The starting design was a 94-residue helical minibinder, modelled against a bacterial ATPase, or possibly one domain of it.

Target sequence: MEKIYIIGDIHTVSVFRLSGVEGVVSTADNALSKLEEIIVKRDAGIVLMTNDLAADLQARIREINLSMPSPVVIEIPAIDDTGGFRKSAMNYISEALGISL

Starting design: DERREYLDLLDRAVKTARAYYEETGNTRALDRLLEVFFYQAEDFIEDLDDEDDDPDFEDALESGPARFARAREQGDPEEALDVVERFIEALLDQ

Computed backbone of the complex, before any changes:
Amino acid sequence: MEKIYIIGDIHTVSVFRLSGVEGVVSTADNALSKLEEIIVKRDAGIVLMTNDLAADLQARIREINLSMPSPVVIEIPAIDDTGGFRKSAMNYISEALGISL
Amino acid sequence: DERREYLDLLDRAVKTARAYYEETGNTRALDRLLEVFFYQAEDFIEDLDDEDDDPDFEDALESGPARFARAREQGDPEEALDVVERFIEALLDQ
Repeated sequence: MEKIYIIGDIHTVSVFRLSGVEGVVSTADNALSKLEEIIVKRDAGIVLMTNDLAADLQARIREINLSMPSPVVIEIPAIDDTGGFRKSAMNYISEALGISL
Repeated sequence: DERREYLDLLDRAVKTARAYYEETGNTRALDRLLEVFFYQAEDFIEDLDDEDDDPDFEDALESGPARFARAREQGDPEEALDVVERFIEALLDQ
């Protein structure tokens, strides 16, 4: 059975933990390490990451999504981020195109 | 292209969420996931000005938001999954 993980700040993770999602609290300095720990376990189907933690990891996230059958890494807004899910999709597209929005 | 790349990613995510729900019965986690996937997919309607002659896909795109909202209100996770999956498939067919 593949697991679903969320990497984020304590508030966002707490919301997802109430739903039974595996929560990983992280800071920007540790986000890459936390992501790689999950990848090495090979038990993740989906990894959610808040935008602020994924900001410097776009190339690695795209590499994982394109080169591995699992997990699928999806950026999400933090629980109080006003940019919403639309911002996450635009961030991914911007990285793939090599442009800044 | 990069649009198709992301929609393919969302399609993979929905399939994974379906398998997770089928194994665990975790309706609350599923609801959270489908909300993420649907709203991200919705962004692609606003980015598309392509003409689409297929009425079946046009109906899925036009009715998707209302059907998704109704499925969630009624607590029908299998309908919610079907709506989101059909919505993404319609976007991929453009």

All structures and outcomes described here are computer predictions, and none was measured experimentally.

The binder met the target with its first two helices. On helix 1, Glu5 formed a salt bridge with target Arg62, and Arg12 hydrogen-bonded to the backbone of target Asn65, Met68 and Pro69. Binder Leu9, Thr16 and Tyr20 lay along a largely hydrophobic surface that included target Val72, Ile74, Ile46 and Ile4. On helix 2, Leu33, Val36 and Phe37 covered nonpolar residues of the target's strands, Tyr39 rested on target Phe85, and Gln40 hydrogen-bonded to the backbone of target Glu75. Each mutant was made from the best design so far and compared with it.

The first mutant, D43E with V84I, ranked about level with the starting design, which was retained. Binder Asp43 had touched target Arg86, whereas the longer glutamate found no lasting partner. Position 84, on binder helix 4, made no stable target contact with either side chain. The original contact with Arg86 therefore seemed to contribute little.

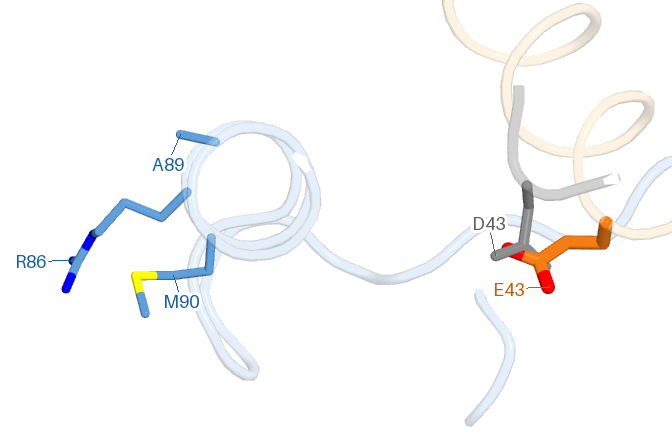
The D43E site beside target Arg86, Ala89 and Met90, with the old side chain in gray, the new one in orange and target residues in blue. Here and below, any dashes link polar atoms that lie close in one sampled model; the text follows the consensus of the predictions, so the two can differ.

Combining R32E and Q40A gave a mutant predicted to bind more weakly. Binder Glu32 still lay against target Phe16, as the arginine had, but Ala40 lost both the hydrogen bond to target Glu75 and the contact with Phe85. Removing the glutamine's amide was a plausible cause, although its effect could not be separated from the charge reversal at position 32.

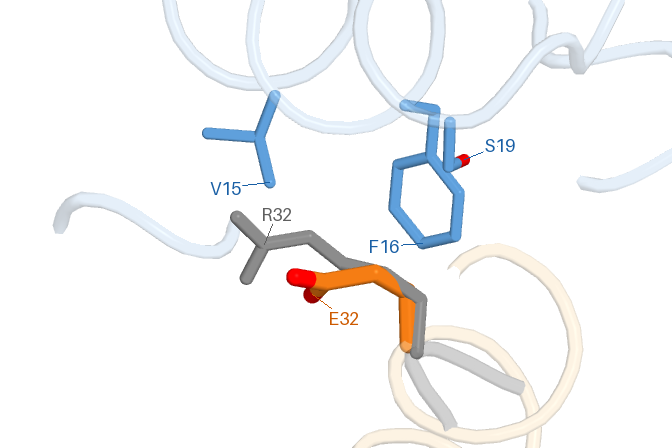
R32E with target Val15, Phe16 and Ser19.

The R72Y mutant ranked far lower and could not be placed reliably on the target. Binder Arg72, on helix 3, had made no persistent target contact, so the interface contacts did not explain the result.

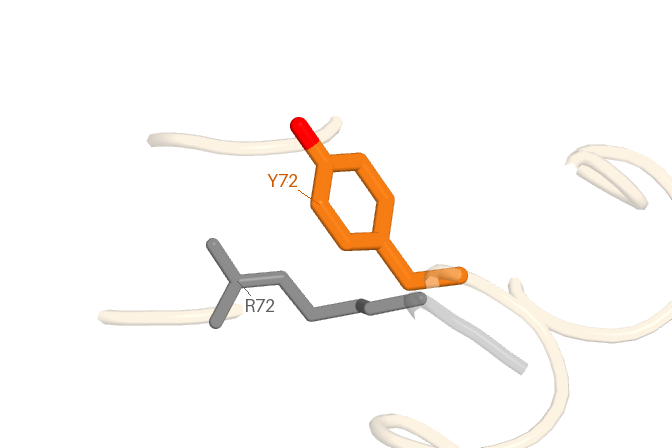
R72Y laid onto the earlier design's pose, with no target residue near enough to draw.

R12Y was predicted to bind much more weakly, and its position on the target was uncertain. Binder Arg12 had lain against target Val72 while bonding to the backbone of Asn65, Met68 and Pro69. A flexible, positively charged side chain suits such a cluster of backbone carbonyls, and a rigid ring with a single hydroxyl probably could not replace it.

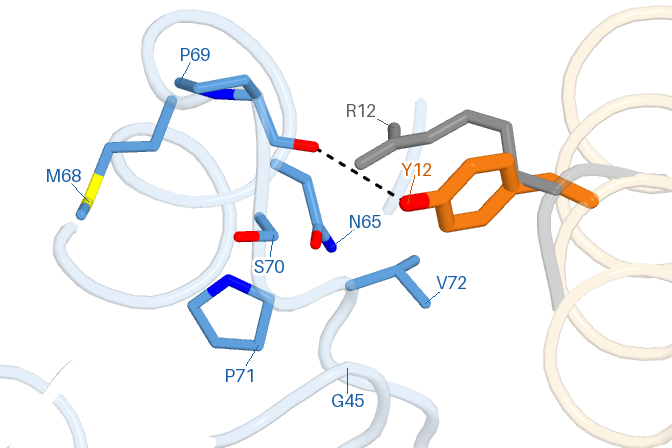
R12Y among target Asn65, Met68, Pro69 and Val72.

With D43K and E58K together, the binder ranked higher. Position 43 exchanged its contact with target Arg86 for a glancing one with Met90, while position 58 stayed out of steady contact. Elsewhere, binder Ala29 gained a backbone hydrogen bond with target Ser19, and binder Leu10 and Phe37 reached target Ile74 and Leu48, respectively, although Glu5 and Leu9 lost some packing. Adjusted seating or the binder's reduced negative charge may have helped, but neither mutation could be credited alone. Both were carried forward.

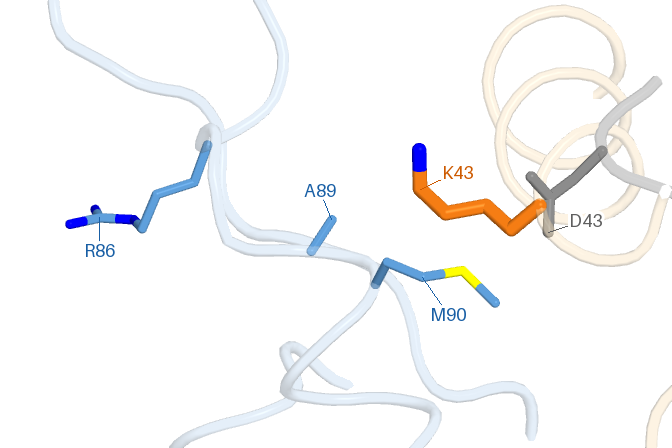
D43K near target Arg86, Ala89 and Met90.

Adding E62R to this design lowered its rank sharply. Neither residue at binder position 62, on helix 3, engaged the target consistently. Binder Tyr39 gained a hydrogen bond to the backbone of target Gly84, but binder Glu35, Phe37 and Gln40 lost contact with target Phe85, Leu48 and Ile93, respectively. The effect appeared indirect, and the contacts did not show how it arose.

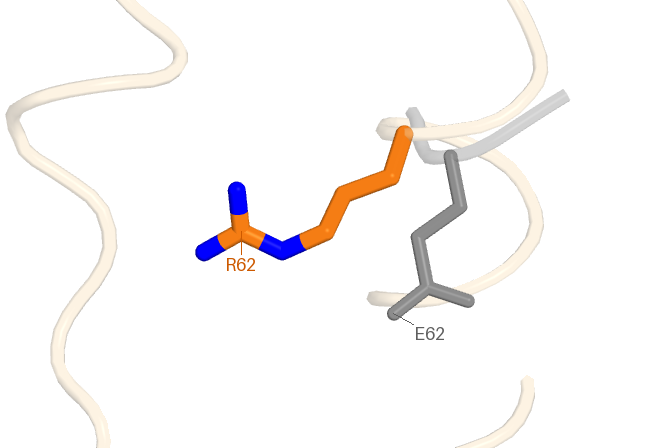
E62R with the old binder laid onto the new pose and no target residue within drawing distance.

Predicted binding was much weaker for Q40N. Binder Asn40 kept the hydrogen bond to the backbone of target Glu75 but gave up the glutamine's contacts with Pro77 and Ile93. The recently gained contacts of binder Leu10 and Phe37 also disappeared. Asparagine is one methylene shorter, and making the same bond with less reach may have disturbed the surrounding fit.

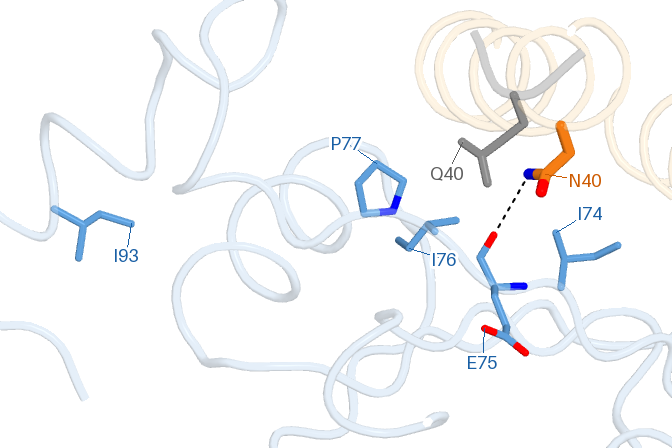
Q40N alongside target Glu75, Pro77 and Ile93.

The F37M mutant ranked far below the best design so far. Binder Phe37 had pressed against target Leu48 and Ile74, whereas methionine only grazed Ile46. Binder Arg28 also lost its hydrogen bond to the backbone of target Leu18. Although methionine is hydrophobic, its flexible, unbranched chain probably covered the strand surface less well than the ring.

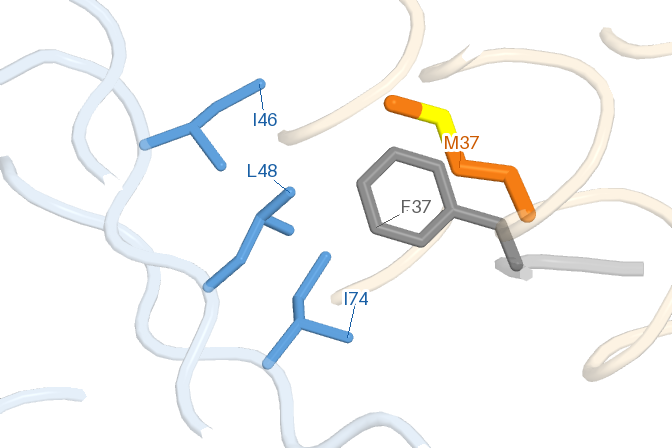
F37M facing target Ile46, Leu48 and Ile74.

For Y39E, the prediction was much weaker binding. The binder's tyrosine had rested on target Pro77 and Phe85, but glutamate held no regular contact, and neighbouring Gln40 lost its hydrogen bond to target Glu75. Proline and phenylalanine rings are good partners for an aromatic side chain and presumably offered little to a carboxylate.

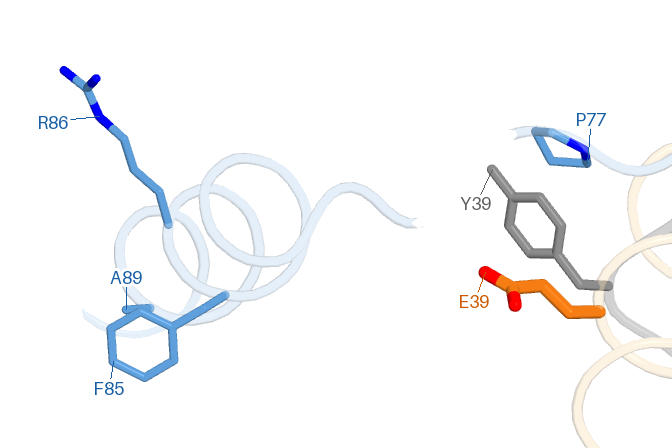
Y39E with target Pro77, Phe85, Arg86 and Ala89.

A large drop in rank followed R28F. Binder Phe28 still touched target Ser19, but its ring could not supply the arginine's hydrogen bond to the backbone of Leu18. The backbone bond between binder Ala29 and target Ser19 was lost too. These polar links may have helped to hold the start of helix 2 in place.

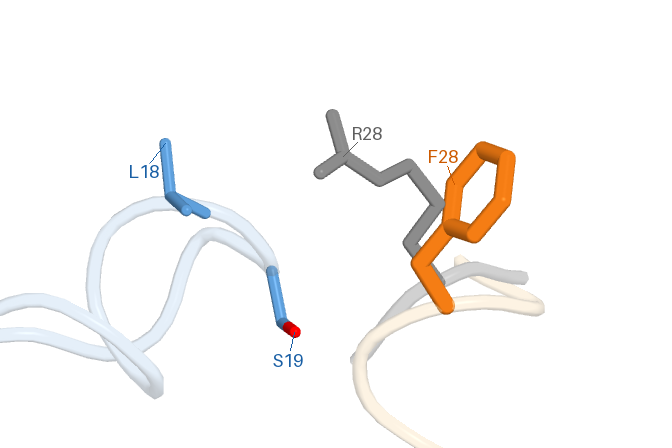
R28F next to target Leu18 and Ser19.

The double mutant carrying E35Q and F37Q ranked far lower, and no dependable bound arrangement emerged. Previously, binder Glu35 had contacted target Phe85, and binder Phe37 had covered target Leu48 and Ile74. Placing a polar amide over those hydrophobic strand residues was a likely liability, consistent with F37M, but a contribution from E35Q could not be excluded.

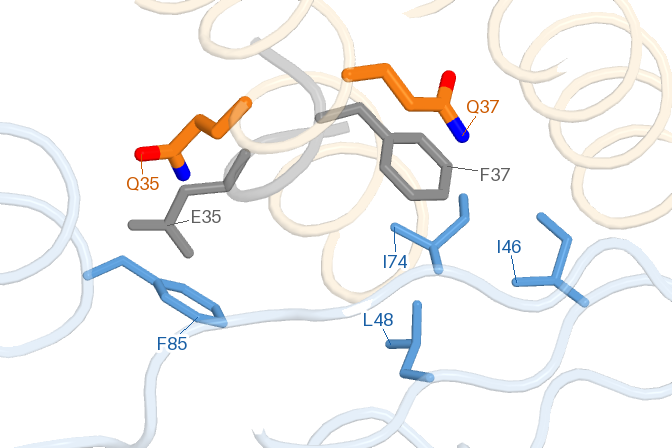
F37Q and E35Q with target Ile46, Leu48, Ile74 and Phe85.

T16K was predicted to bind more tightly. Binder Thr16 had touched only target Gly45 and Ile46. Lysine kept those contacts, extended along target Ser70 and Val72, hydrogen-bonded to Ser70 and the backbone of Pro69, and formed a salt bridge with the target's Glu2. Its hydrocarbon stem apparently suited the nonpolar surface while carrying a positive charge out to the polar rim. This mutant became the best design so far, with T16K joining D43K and E58K.

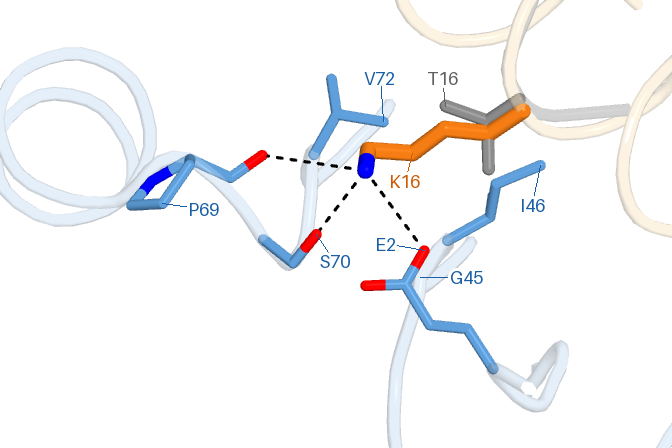
T16K among target Glu2, Gly45, Ile46, Pro69, Ser70 and Val72.

R12K left the ranking essentially unchanged and was not adopted. Binder Lys12 preserved the contact with target Val72 and the hydrogen bonds to the backbone of Met68 and Pro69, losing the one to Asn65. Set beside R12Y, this suggested that the site needed a long, positively charged donor, though not necessarily arginine.

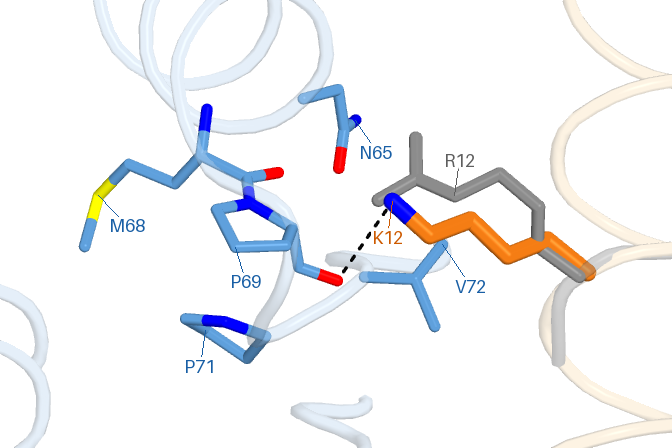
R12K beside target Asn65, Met68, Pro69 and Val72.

Pairing R12K with F68Y made no appreciable difference to predicted binding, and neither was kept. Here binder Lys12 still touched target Val72, but of the arginine's backbone bonds it retained only that to Pro69. Binder position 68, on helix 3, had no regular target partner before or after. The full hydrogen-bond network of Arg12 again appeared unnecessary.

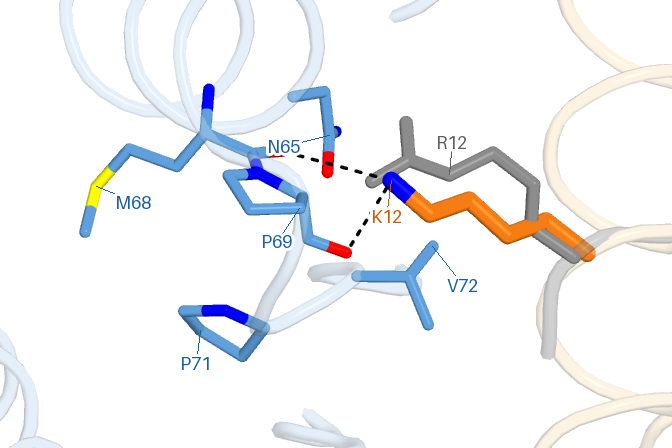
R12K in the double mutant, with target Asn65, Met68, Pro69 and Val72.

The combination of R32F and L33V ranked lower. Binder Phe32 kept the contacts with target Val15 and Phe16 and added Ile93, while binder Val33 still reached target Ile4. Binder Glu42 gained a salt bridge with target Arg86, but binder Tyr6 and Ala29 lost their hydrogen bonds to the backbone of target Glu75 and Ser19, respectively. The new contacts seemingly did not offset the losses, which could not be assigned to either mutation alone.

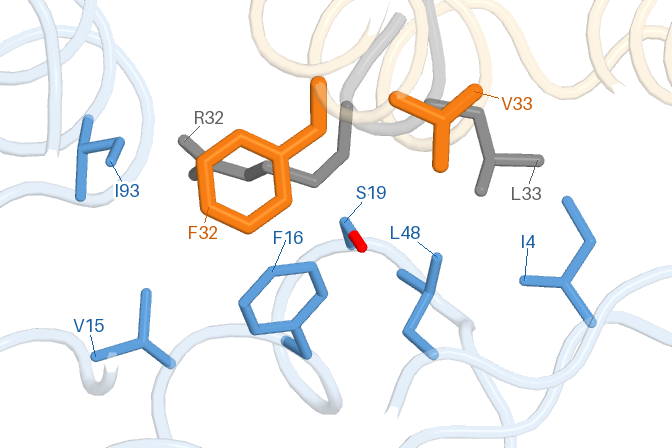
R32F and L33V with target Ile4, Val15, Phe16 and Ile93.

A mutant with E2D and E5R was predicted to bind about as tightly as the best design so far, which stayed in place. Binder Glu2 had lain against target Leu97, whereas aspartate only brushed that region. Binder Arg5 lost the glutamate's salt bridge to target Arg62 and sat against that residue despite their like charges. The salt bridge thus seemed dispensable, perhaps because water screens charges at the edge of an interface.

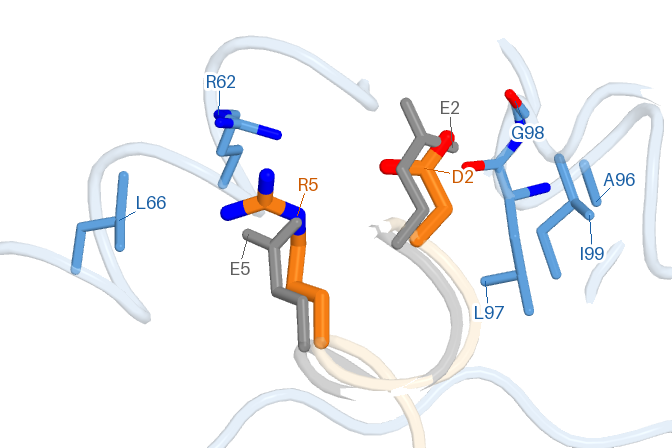
E2D and E5R near target Arg62, Leu97, Gly98 and Ile99.

Together, E2L and K16V were predicted to weaken binding greatly. Binder Leu2 left target Leu97 and made only marginal contact with Arg62. Binder Val16, like the original threonine, reached just target Gly45 and Ile46, forfeiting the lysine's salt bridge and hydrogen bonds. The earlier gain from T16K pointed to position 16 as a cause, though E2L may have added to the drop.

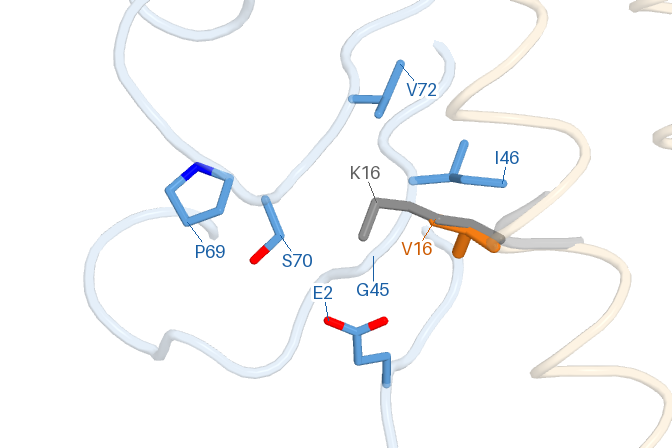
K16V with target Glu2, Gly45, Ile46, Pro69 and Ser70.

L10Y with F37L ranked about the same as the best design so far and was not carried forward. Binder Tyr10 maintained the leucine's contact with target Ile74. Binder Leu37 only skimmed that residue, where phenylalanine had covered Ile46, Leu48 and Ile74, and binder Leu33 shifted from target Ile4 to Ile46. Given the result for F37M, the larger Tyr10 or the repositioned Leu33 may have compensated, or branched leucine may simply have fitted better than methionine.

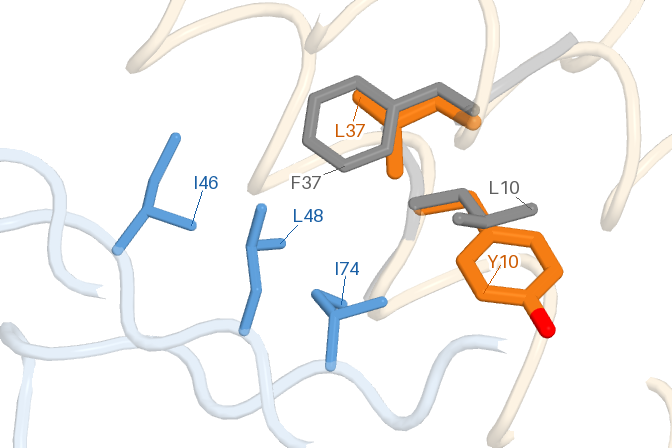
F37L and L10Y opposite target Ile46, Leu48 and Ile74.

The best design overall carried T16K, D43K and E58K. It ranked higher than the starting design, and its interface was predicted with confidence.

Final design: DERREYLDLLDRAVKKARAYYEETGNTRALDRLLEVFFYQAEKFIEDLDDEDDDPDFKDALESGPARFARAREQGDPEEALDVVERFIEALLDQ

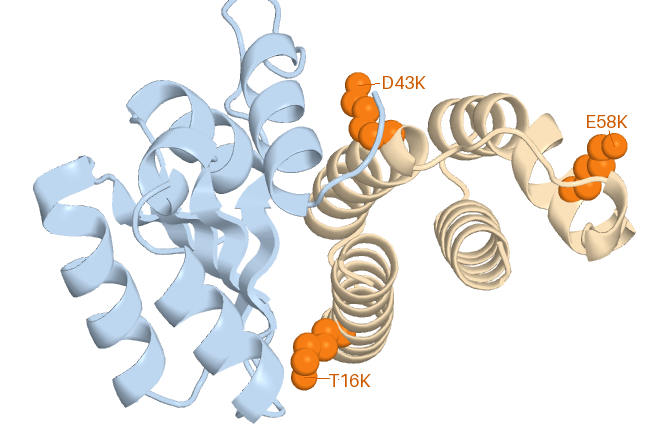
The whole final complex, with the target in pale blue, the binder in pale orange and the side chains that differ from the start as orange spheres.

Taken together, the predictions favored a binder whose first two helices covered the target's hydrophobic strands and made polar contacts around their edges. On helix 1, they favored arginine or lysine at position 12, facing the target backbone around Pro69, and lysine at position 16, reaching target Glu2 and Ser70. On helix 2, they favored Arg28 for the backbone of target Leu18, an aromatic Tyr39 for target Pro77 and Phe85, and the full length of Gln40 for target Glu75 and Pro77. Binder position 37 was well served by phenylalanine over target Ile46, Leu48 and Ile74, with leucine tolerated in a mutant that also carried Tyr10. Lysines at binder positions 43 and 58 were favored as a pair, while positions 2 and 5 accepted aspartate and arginine together.

The predictions argued against aromatic replacements at binder positions 12 and 28, a short side chain at 16 or 40, methionine and probably glutamine at 37, and a carboxylate at 39. They also counselled caution away from the interface, since E62R and R72Y on binder helix 3 each ranked far lower even though the residues they replaced had no lasting contact with the target.